# Mutating a nanobody against a DnaA N-terminal domain-containing protein

The target was a DnaA N-terminal domain-containing protein from Bacteria candidate phyla.

Target sequence: MNSEELWQAVLAQLQLSLSPASFTTWFKNTKISSLEKNTAIISVPNSFVKEWLEQKYTKTILKILHSLNEDIKEIRYEIKSVKKEEKSRETLLF

Starting nanobody, numbered sequentially along the chain: QVQLQESGGGLVQAGGSLRLSCAASGNISSLDAMGWYRQAPGKEREFVAAIDYEGDTLYADSVKGRFTISRDNAKNTVYLQMNSLKPEDTAVYYCASDAGRYWGQGTQVTVSS

Predicted complex (target, then binder):
């Protein structure tokens, strides 16, 4: 399972347990930016989201990640503009 | 479009209290998280406090124990109760919604020594 497929599986599980508003608020524009042997690095759009996920959702996310890939033991966050691959299709740069 | 209007700022002596309000209007069906940021002159805007739709909260370390965020979902309004104010709390306080997507105009808080 690649990192994109893994993150979509995590998002699908979170979506089942969160209100639609909460899910959109916290997980829109998030992805796994790198998947190391034991660590998933999650890209978030700004410090507001980083602070909230780090303090409120890390345990939940890690439980889901570990259930999907038993090698993952740790989560780290990085702030990155994730107006991502979909945005590139919308630009005139192509 | 969402409009945010802050109120409750002013001048207060150190050790005093203020209560800020932020009322949301417009197309608010998607609002979940609201919060407060502040910006002192010459500094970058910094996180103060946030609250989600269910009432769960998060605070910057510099304000824990002194500030309390709350919300009234029926009024689409968020409050920041600021107690034990210090001169370093002097800033323009901005309301933010939708995890930083919408911002108010700001309200000035000035804490004199």
């Amino acid at each position: 399972m690649n990192s994109e497929e893994l993150w979509q599986a995590v998002l699908a599980q979170l979506q089942l347990s969160l209100s639609p508003a909460s899910f959109t608020t916290w997980f829109k524009n998030t992805k796994i930016s790198s998947l190391e042997k034991n660590t998933a690095i999650i890209s978030v759009p700004n410090s507001f989201v980083k602070e909230w996920l780090e303090q409120k959702y890390t345990k939940t996310i890690l439980k889901i990640l570990h259930s999907l890939n038993e090698d993952i033991k740790e989560i780290r966050y990085e702030i990155k503009s994730v107006k991502k691959e979909e945005k590139s299709r919308e630009t005139l740069l192509f | 479009q969402v409009q945010l209007q802050e109120s409750g700022g002013g001048l207060v002596q150190a050790g005093g209290s203020l209560r800020l309000s932020c009322a949301a209007s417009g197309n608010i069906s998607s609002l979940d998280a609201m919060g407060w940021y502040r910006q002192a002159p010459g500094k970058e805007r910094e996180f103060v406090a946030a609250i989600d739709y269910e009432g769960d909260t998060l605070y910057a370390d510099s304000v824990k124990g002194r500030f309390t965020i709350s919300r009234d979902n029926a009024k689409n309004t968020v409050y920041l109760q600021m107690n034990s104010l210090k001169p370093e709390d002097t800033a323009v306080y901005y309301c933010a919604s939708d995890a930083g997507r919408y911002w108010g105009q700001g309200t000035q808080v000035t804490v004199s020594s």

Every structure and binding outcome here was predicted by computer, and none was measured.

## Step 1: L58F

L58F, in the nanobody's CDR2, was predicted to be very harmful. Leu58 had rested against Glu51, Trp52 and Gln55 on a target helix, and with phenylalanine there, the model could no longer place the nanobody reliably. Both side chains are hydrophobic, so the trouble may have been shape: a broad, rigid ring need not fit where a branched leucine does. The starting design was kept.

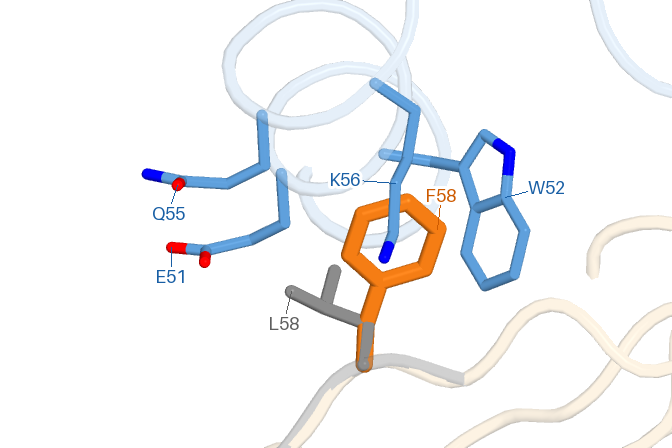
L58F laid onto the earlier design's pose near target Glu51, Trp52, Gln55 and Lys56, with the old side chain gray, the new one orange and the target's residues blue. Here and below, any dashes link polar atoms that lie close in one sampled model; the text goes by what most predictions agree on, which may be fewer bonds.

## Step 2: L58N

With L58N, the nanobody underperformed the starting design in silico. Leucine's contacts with target Glu51, Trp52 and Gln55 again gave way to an uncertain binding mode. Asparagine is close to leucine in size but polar, and probably made a poor cover for the tryptophan ring. Together, the two substitutions suggested that both shape and hydrophobicity mattered here, and Leu58 stayed.

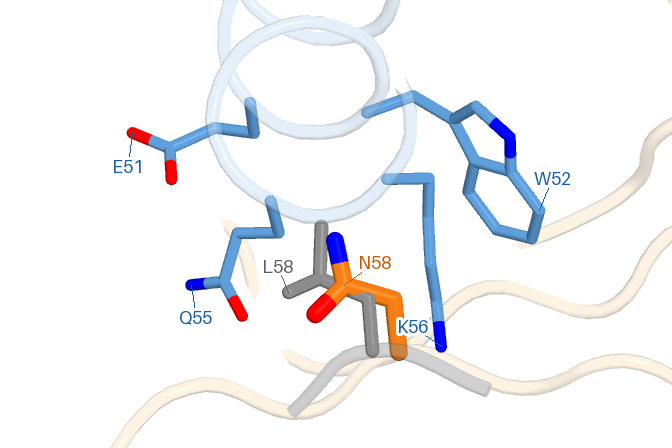
L58N beside target Glu51, Trp52, Gln55 and Lys56.

## Step 3: G35L

G35L, at the end of CDR1, made the nanobody less likely to bind, by the model. Gly35 had only grazed the target's Phe48, and the leucine variant had no dependable docked structure. Glycine has no side chain, so it may have left room that the phenylalanine ring or the nanobody's own neighboring residues needed. The mutation was dropped.

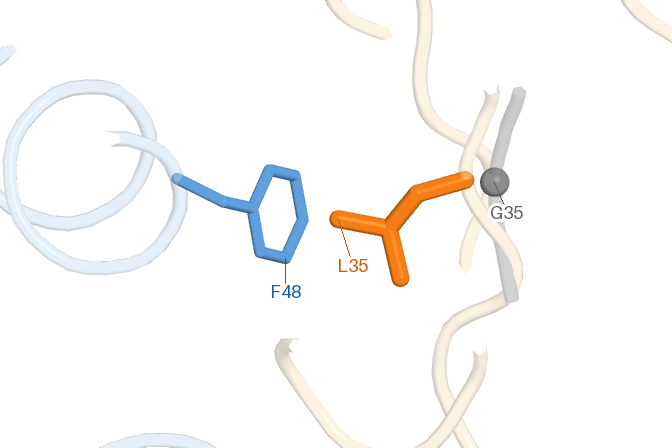
G35L next to target Phe48.

## Step 4: D56N

Predicted affinity fell with D56N. In CDR2, Asp56 had leaned on target Trp52 and Lys56 and formed a salt bridge with the lysine. Asparagine keeps nearly the same shape without the charge, and the model failed to settle on a complex for it. Losing that attraction with nothing to compensate may have hurt at this stage, though this did not establish that the position always needs an acid. Asp56 was retained.

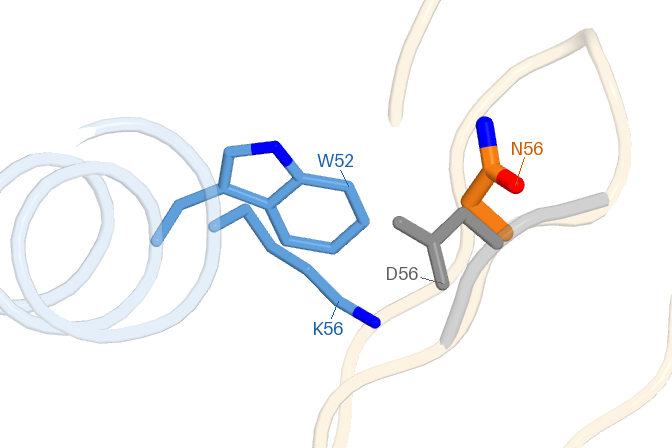
D56N with target Trp52 and Lys56.

## Step 5: L31Q

L31Q, in CDR1, was predicted to be helpful, and the variant became the best design so far. Neither the leucine nor the glutamine held a consistent contact with the target, although framework Tyr37 gained one with the target's Ser47. A polar side chain may suit an exposed loop position better than a greasy one, but the contacts did not explain the improvement.

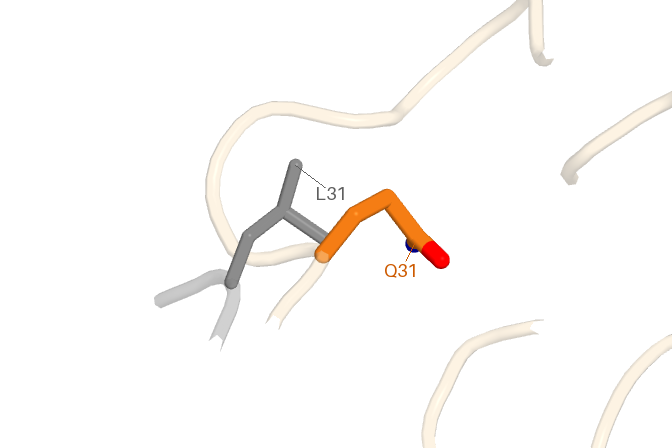
L31Q, with no target residue close enough to be drawn.

## Step 6: D52E

The D52E variant outperformed the best design so far in silico and took its place. In CDR2, Asp52 had simply lain against the target's Trp52. Glutamate kept that contact, added one with target Trp26, and hydrogen-bonded to both Ser22 and Trp26. Its extra methylene probably carried the same negative charge far enough to reach the serine hydroxyl and the tryptophan NH.

Elsewhere, the nanobody's Asp98 picked up a salt bridge with target Lys28, while Tyr37 lost its contact with Ser47.

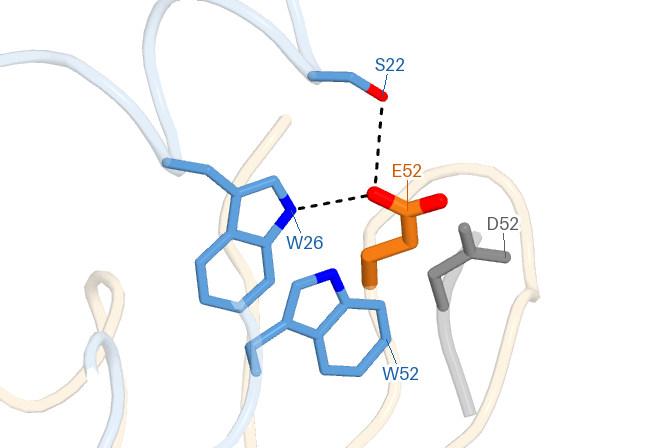
D52E among target Ser22, Trp26 and Trp52.

## Step 7: D98V

Predicted affinity rose with D98V, in CDR3, and the mutation was carried forward. The aspartate's salt bridge to target Lys28 disappeared. Valine instead nestled against target Thr25, Trp26 and Phe48, with a backbone hydrogen bond to Asn46. A compact hydrophobic side chain plausibly suited this aromatic patch better than a carboxylate, which is costly to pull out of water.

The nanobody also shifted on the target. Framework Arg45 and Phe47 met target Phe94 and Phe48, respectively, and Tyr53 in CDR2 reached target Ala21. Meanwhile, the nanobody's Ala33 came away from Phe48, and Gln31 gave up the contacts it had by then formed with Ala21 and Thr25. The gain may therefore have reflected the new seating as well as the valine's own contacts.

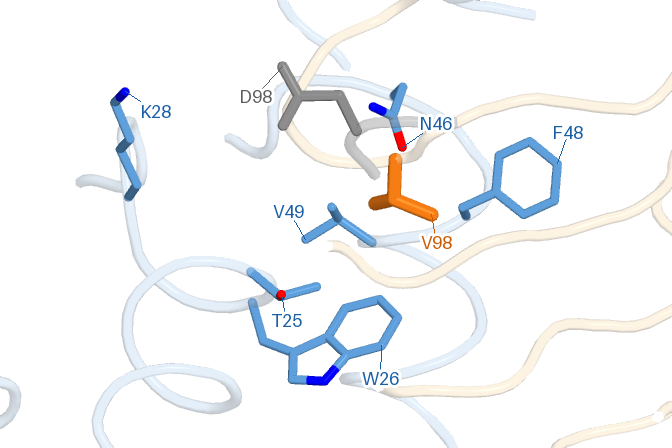
D98V with target Thr25, Trp26, Lys28, Asn46, Phe48 and Val49.

## Step 8: R101G

R101G, also in CDR3, was predicted to be harmless but brought no benefit. Arg101 had only skimmed target Asn29, Pro45 and Asn46, and glycine made equally faint contact with Glu90 and Leu92 near the target's C-terminus. The nanobody's Asp56 also came to rest against target Lys56. Removing so large a side chain to so little effect suggested that it carried little of the interface. The design kept Arg101.

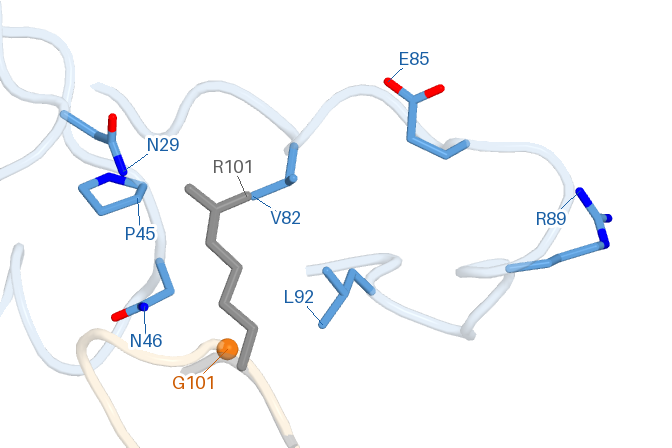
R101G with nearby target residues, including Asn29, Pro45, Asn46 and Leu92.

## Step 9: I51A

The model judged the I51A variant less likely to bind than the best design so far. Isoleucine and alanine at this CDR2 position both made only glancing contact with target Trp52, and the changes appeared farther along the loop. The nanobody's Tyr53 left target Ala21, and its Glu54 lost hydrogen bonds to Ser19 and Ser22, although Asp56 gained contact with target Lys56.

Position 51 usually points into a nanobody's core, so shrinking it may have loosened the support under CDR2. Ile51 stayed.

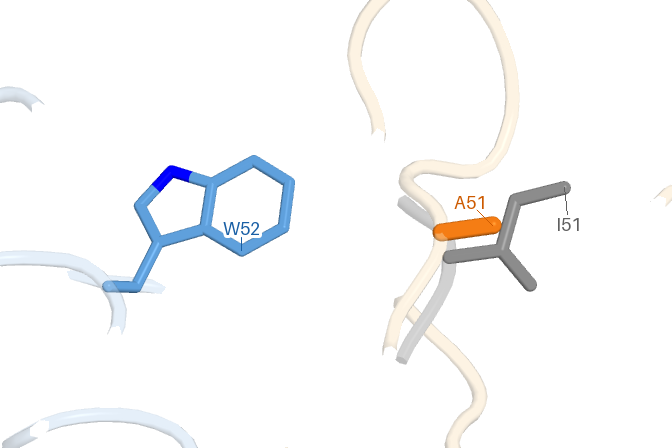
I51A near target Trp52.

## Step 10: Y53H

Y53H left predicted affinity about where it was. Tyr53, in CDR2, had sat against the target's Ala21, and histidine did the same. An alanine offers only a small patch of surface, which the smaller, more polar ring apparently covered well enough. The mutation was not adopted.

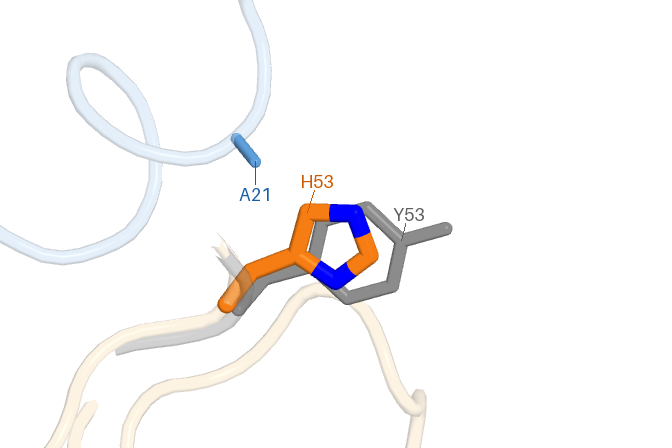
Y53H beside target Ala21.

## Step 11: Y53F

The Y53F variant performed on a par with the best design so far in silico. Phenylalanine preserved the contact with target Ala21, which suggested that the tyrosine hydroxyl contributed little. Three different rings had now served about equally well at this position, and Tyr53 remained.

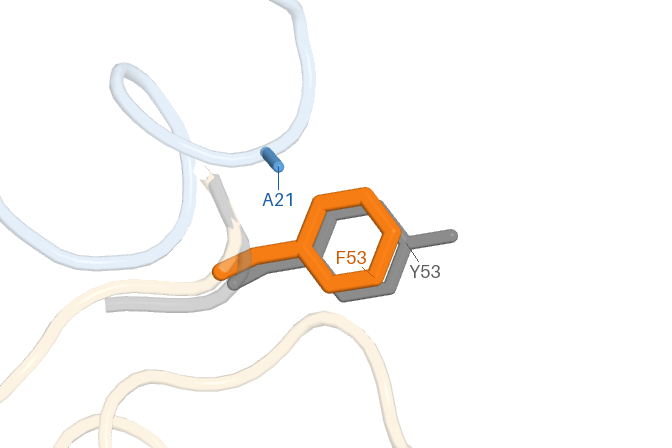
Y53F beside target Ala21.

## Step 12: A33G, E54S and D56T

Made together, A33G, E54S and D56T were predicted to be helpful, and all three were carried forward. In CDR1, Ala33 had touched target Trp26, whereas glycine formed a backbone hydrogen bond to Thr25. Removing the methyl group may have let the loop draw closer.

In CDR2, Glu54 had hydrogen-bonded to target Ser19 and Ser22, while serine found no lasting partner. Thr56 stayed against target Trp52 but gave up the aspartate's salt bridge to Lys56. That bridge was evidently dispensable in this design, despite the earlier D56N result. Threonine's methyl group may suit the tryptophan better than asparagine's amide, or the other mutations may have made up for the loss. None of the three was tested alone, so the credit could not be divided.

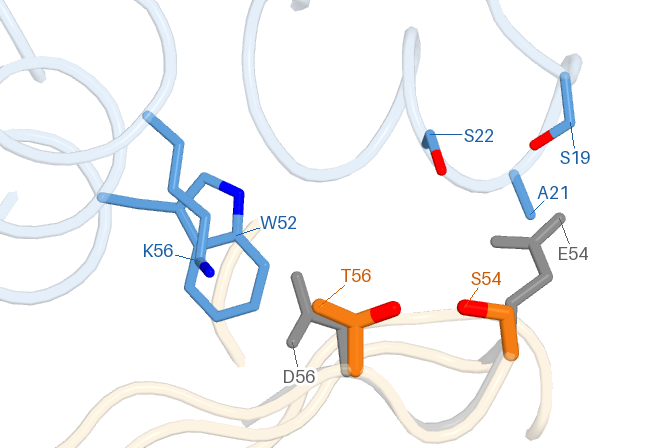
D56T and E54S with target Ser19, Ala21, Ser22, Trp52 and Lys56.

## Step 13: G35S

Predicted affinity fell sharply with G35S, and the mutation was discarded. Gly35 had still been just within reach of target Phe48, but with serine the model found no convincing way to dock the nanobody. Serine is among the smallest possible additions, so the result suggested that this CDR1 position had almost no room to spare.

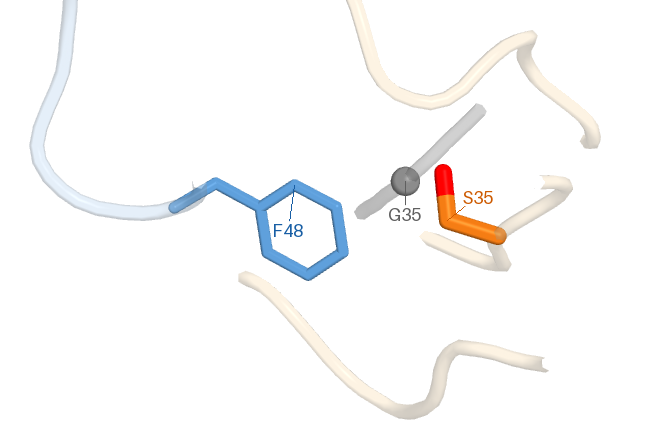
G35S next to target Phe48.

## Step 14: G35D

G35D made the nanobody far less likely to bind, by the model. Glycine's light touch on target Phe48 was again replaced by an unresolved binding mode, and burying a charge near that ring could have added to the cost. Hydrophobic, polar and acidic replacements had all fared worse, so the simplest inference was that having a side chain at all was the problem. Gly35 was kept.

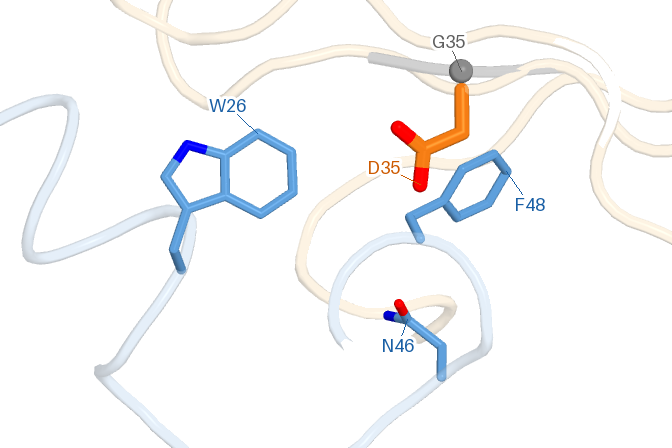
G35D laid onto the earlier design's pose, with target Trp26, Asn46 and Phe48.

## Step 15: G33E

The G33E variant badly underperformed the best design so far in silico. Gly33 had made a backbone hydrogen bond to target Thr25, and with glutamate no trustworthy complex emerged. Alanine had been accommodated here in earlier designs, but a long, charged side chain probably crowded the target surface around Thr25 and Trp26. It may also have repelled the nanobody's own Glu52. Gly33 stayed.

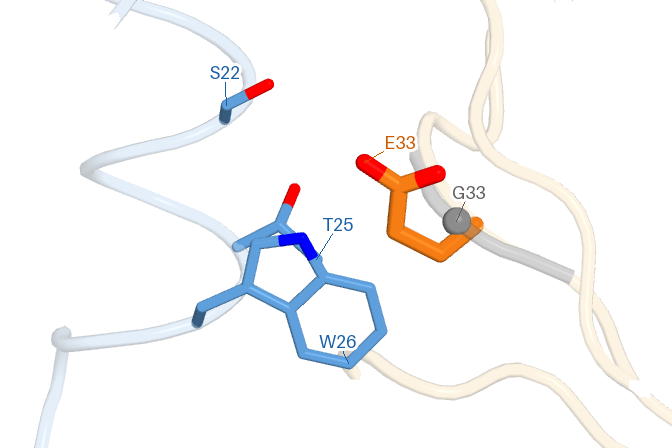
G33E near target Ser22, Thr25 and Trp26.

## Step 16: R101Y

R101Y was predicted to be neutral. Where arginine had brushed target Asn29, Pro45 and Asn46, tyrosine made a hydrogen bond to Asn29. A bond at the rim of an interface competes with water, which may be why it brought no clear gain. As with glycine, the design seemed indifferent to this CDR3 side chain, and Arg101 was left in place.

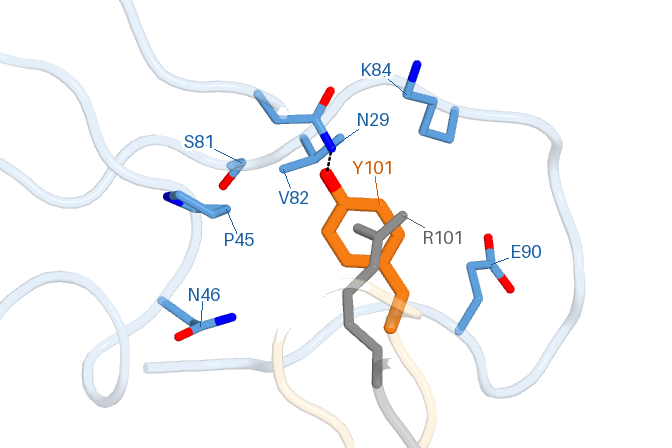
R101Y with nearby target residues, including Asn29, Pro45 and Asn46.

## Step 17: T57N

With T57N, the nanobody was about as likely to bind as before, by the model. Thr57, in CDR2, had hydrogen-bonded to target Lys56 through the backbone, and asparagine kept that bond. A main-chain interaction can survive a change of side chain, which probably explained the tie. The mutation was not carried forward.

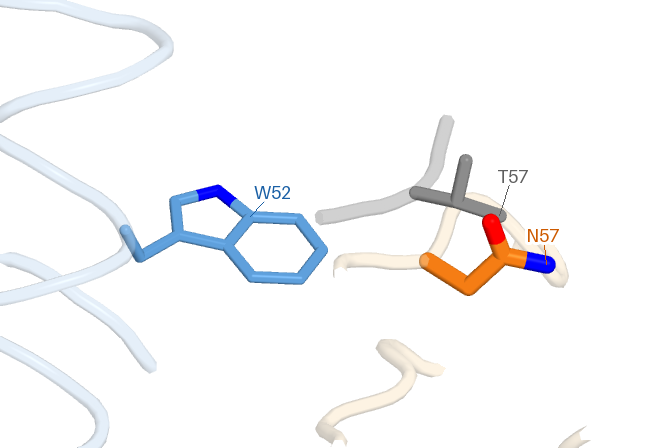
T57N with target Trp52.

## The final design

The best design overall came from step 12 and carried L31Q, A33G, D52E, E54S, D56T and D98V. It far outperformed the starting nanobody in silico, and its interface was predicted with confidence.

Final sequence: QVQLQESGGGLVQAGGSLRLSCAASGNISSQDGMGWYRQAPGKEREFVAAIEYSGTTLYADSVKGRFTISRDNAKNTVYLQMNSLKPEDTAVYYCASVAGRYWGQGTQVTVSS

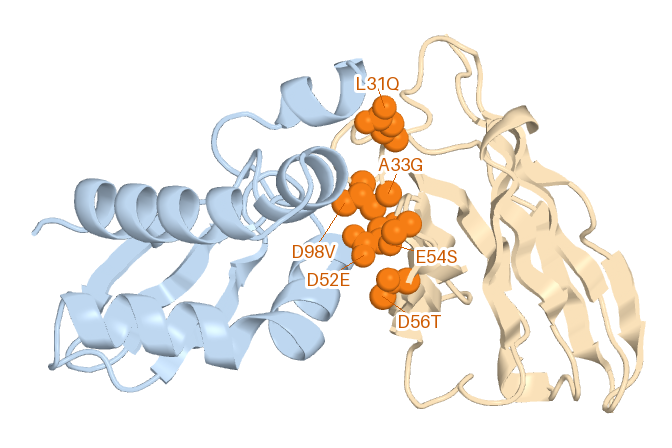
The whole final complex, with the target pale blue, the nanobody pale orange and the side chains that differ from the start shown as orange spheres.

## What this target wants from a binder

The predictions favored a binder that covered the target's aromatic residues Trp26, Phe48 and Trp52 with closely fitting side chains. In CDR3, a compact hydrophobic valine at 98, lying against Thr25, Trp26 and Phe48, was preferred to a salt-bridging aspartate. The nanobody's Tyr37, Phe47 and Ala96 also surrounded Phe48, though they were never varied. Target Trp52 was covered by the nanobody's Ala50, Glu52, Thr56 and Leu58, and leucine at 58 beat both a larger ring and a polar amide.

The favored polar contacts depended on reach and a close approach. Glutamate at nanobody position 52 was long enough to hydrogen-bond to target Ser22 and Trp26, while Gly33, Thr57 and Val98 made backbone bonds to target Thr25, Lys56 and Asn46, respectively. Glutamine was preferred to leucine at nanobody position 31, for reasons the contacts left unclear. Positions 53, 57 and 101 tolerated every replacement tried.

The modelled results argued against adding a side chain at the nanobody's Gly35, putting a long acidic one at 33, or trimming Ile51 beneath CDR2. Asparagine at 56 was also disfavored in the starting design, although the final design did without that position's salt bridge. Above all, the predictions favored keeping positions 33 and 35 small, with well-fitted hydrophobic residues at 58 and 98 and a glutamate at 52.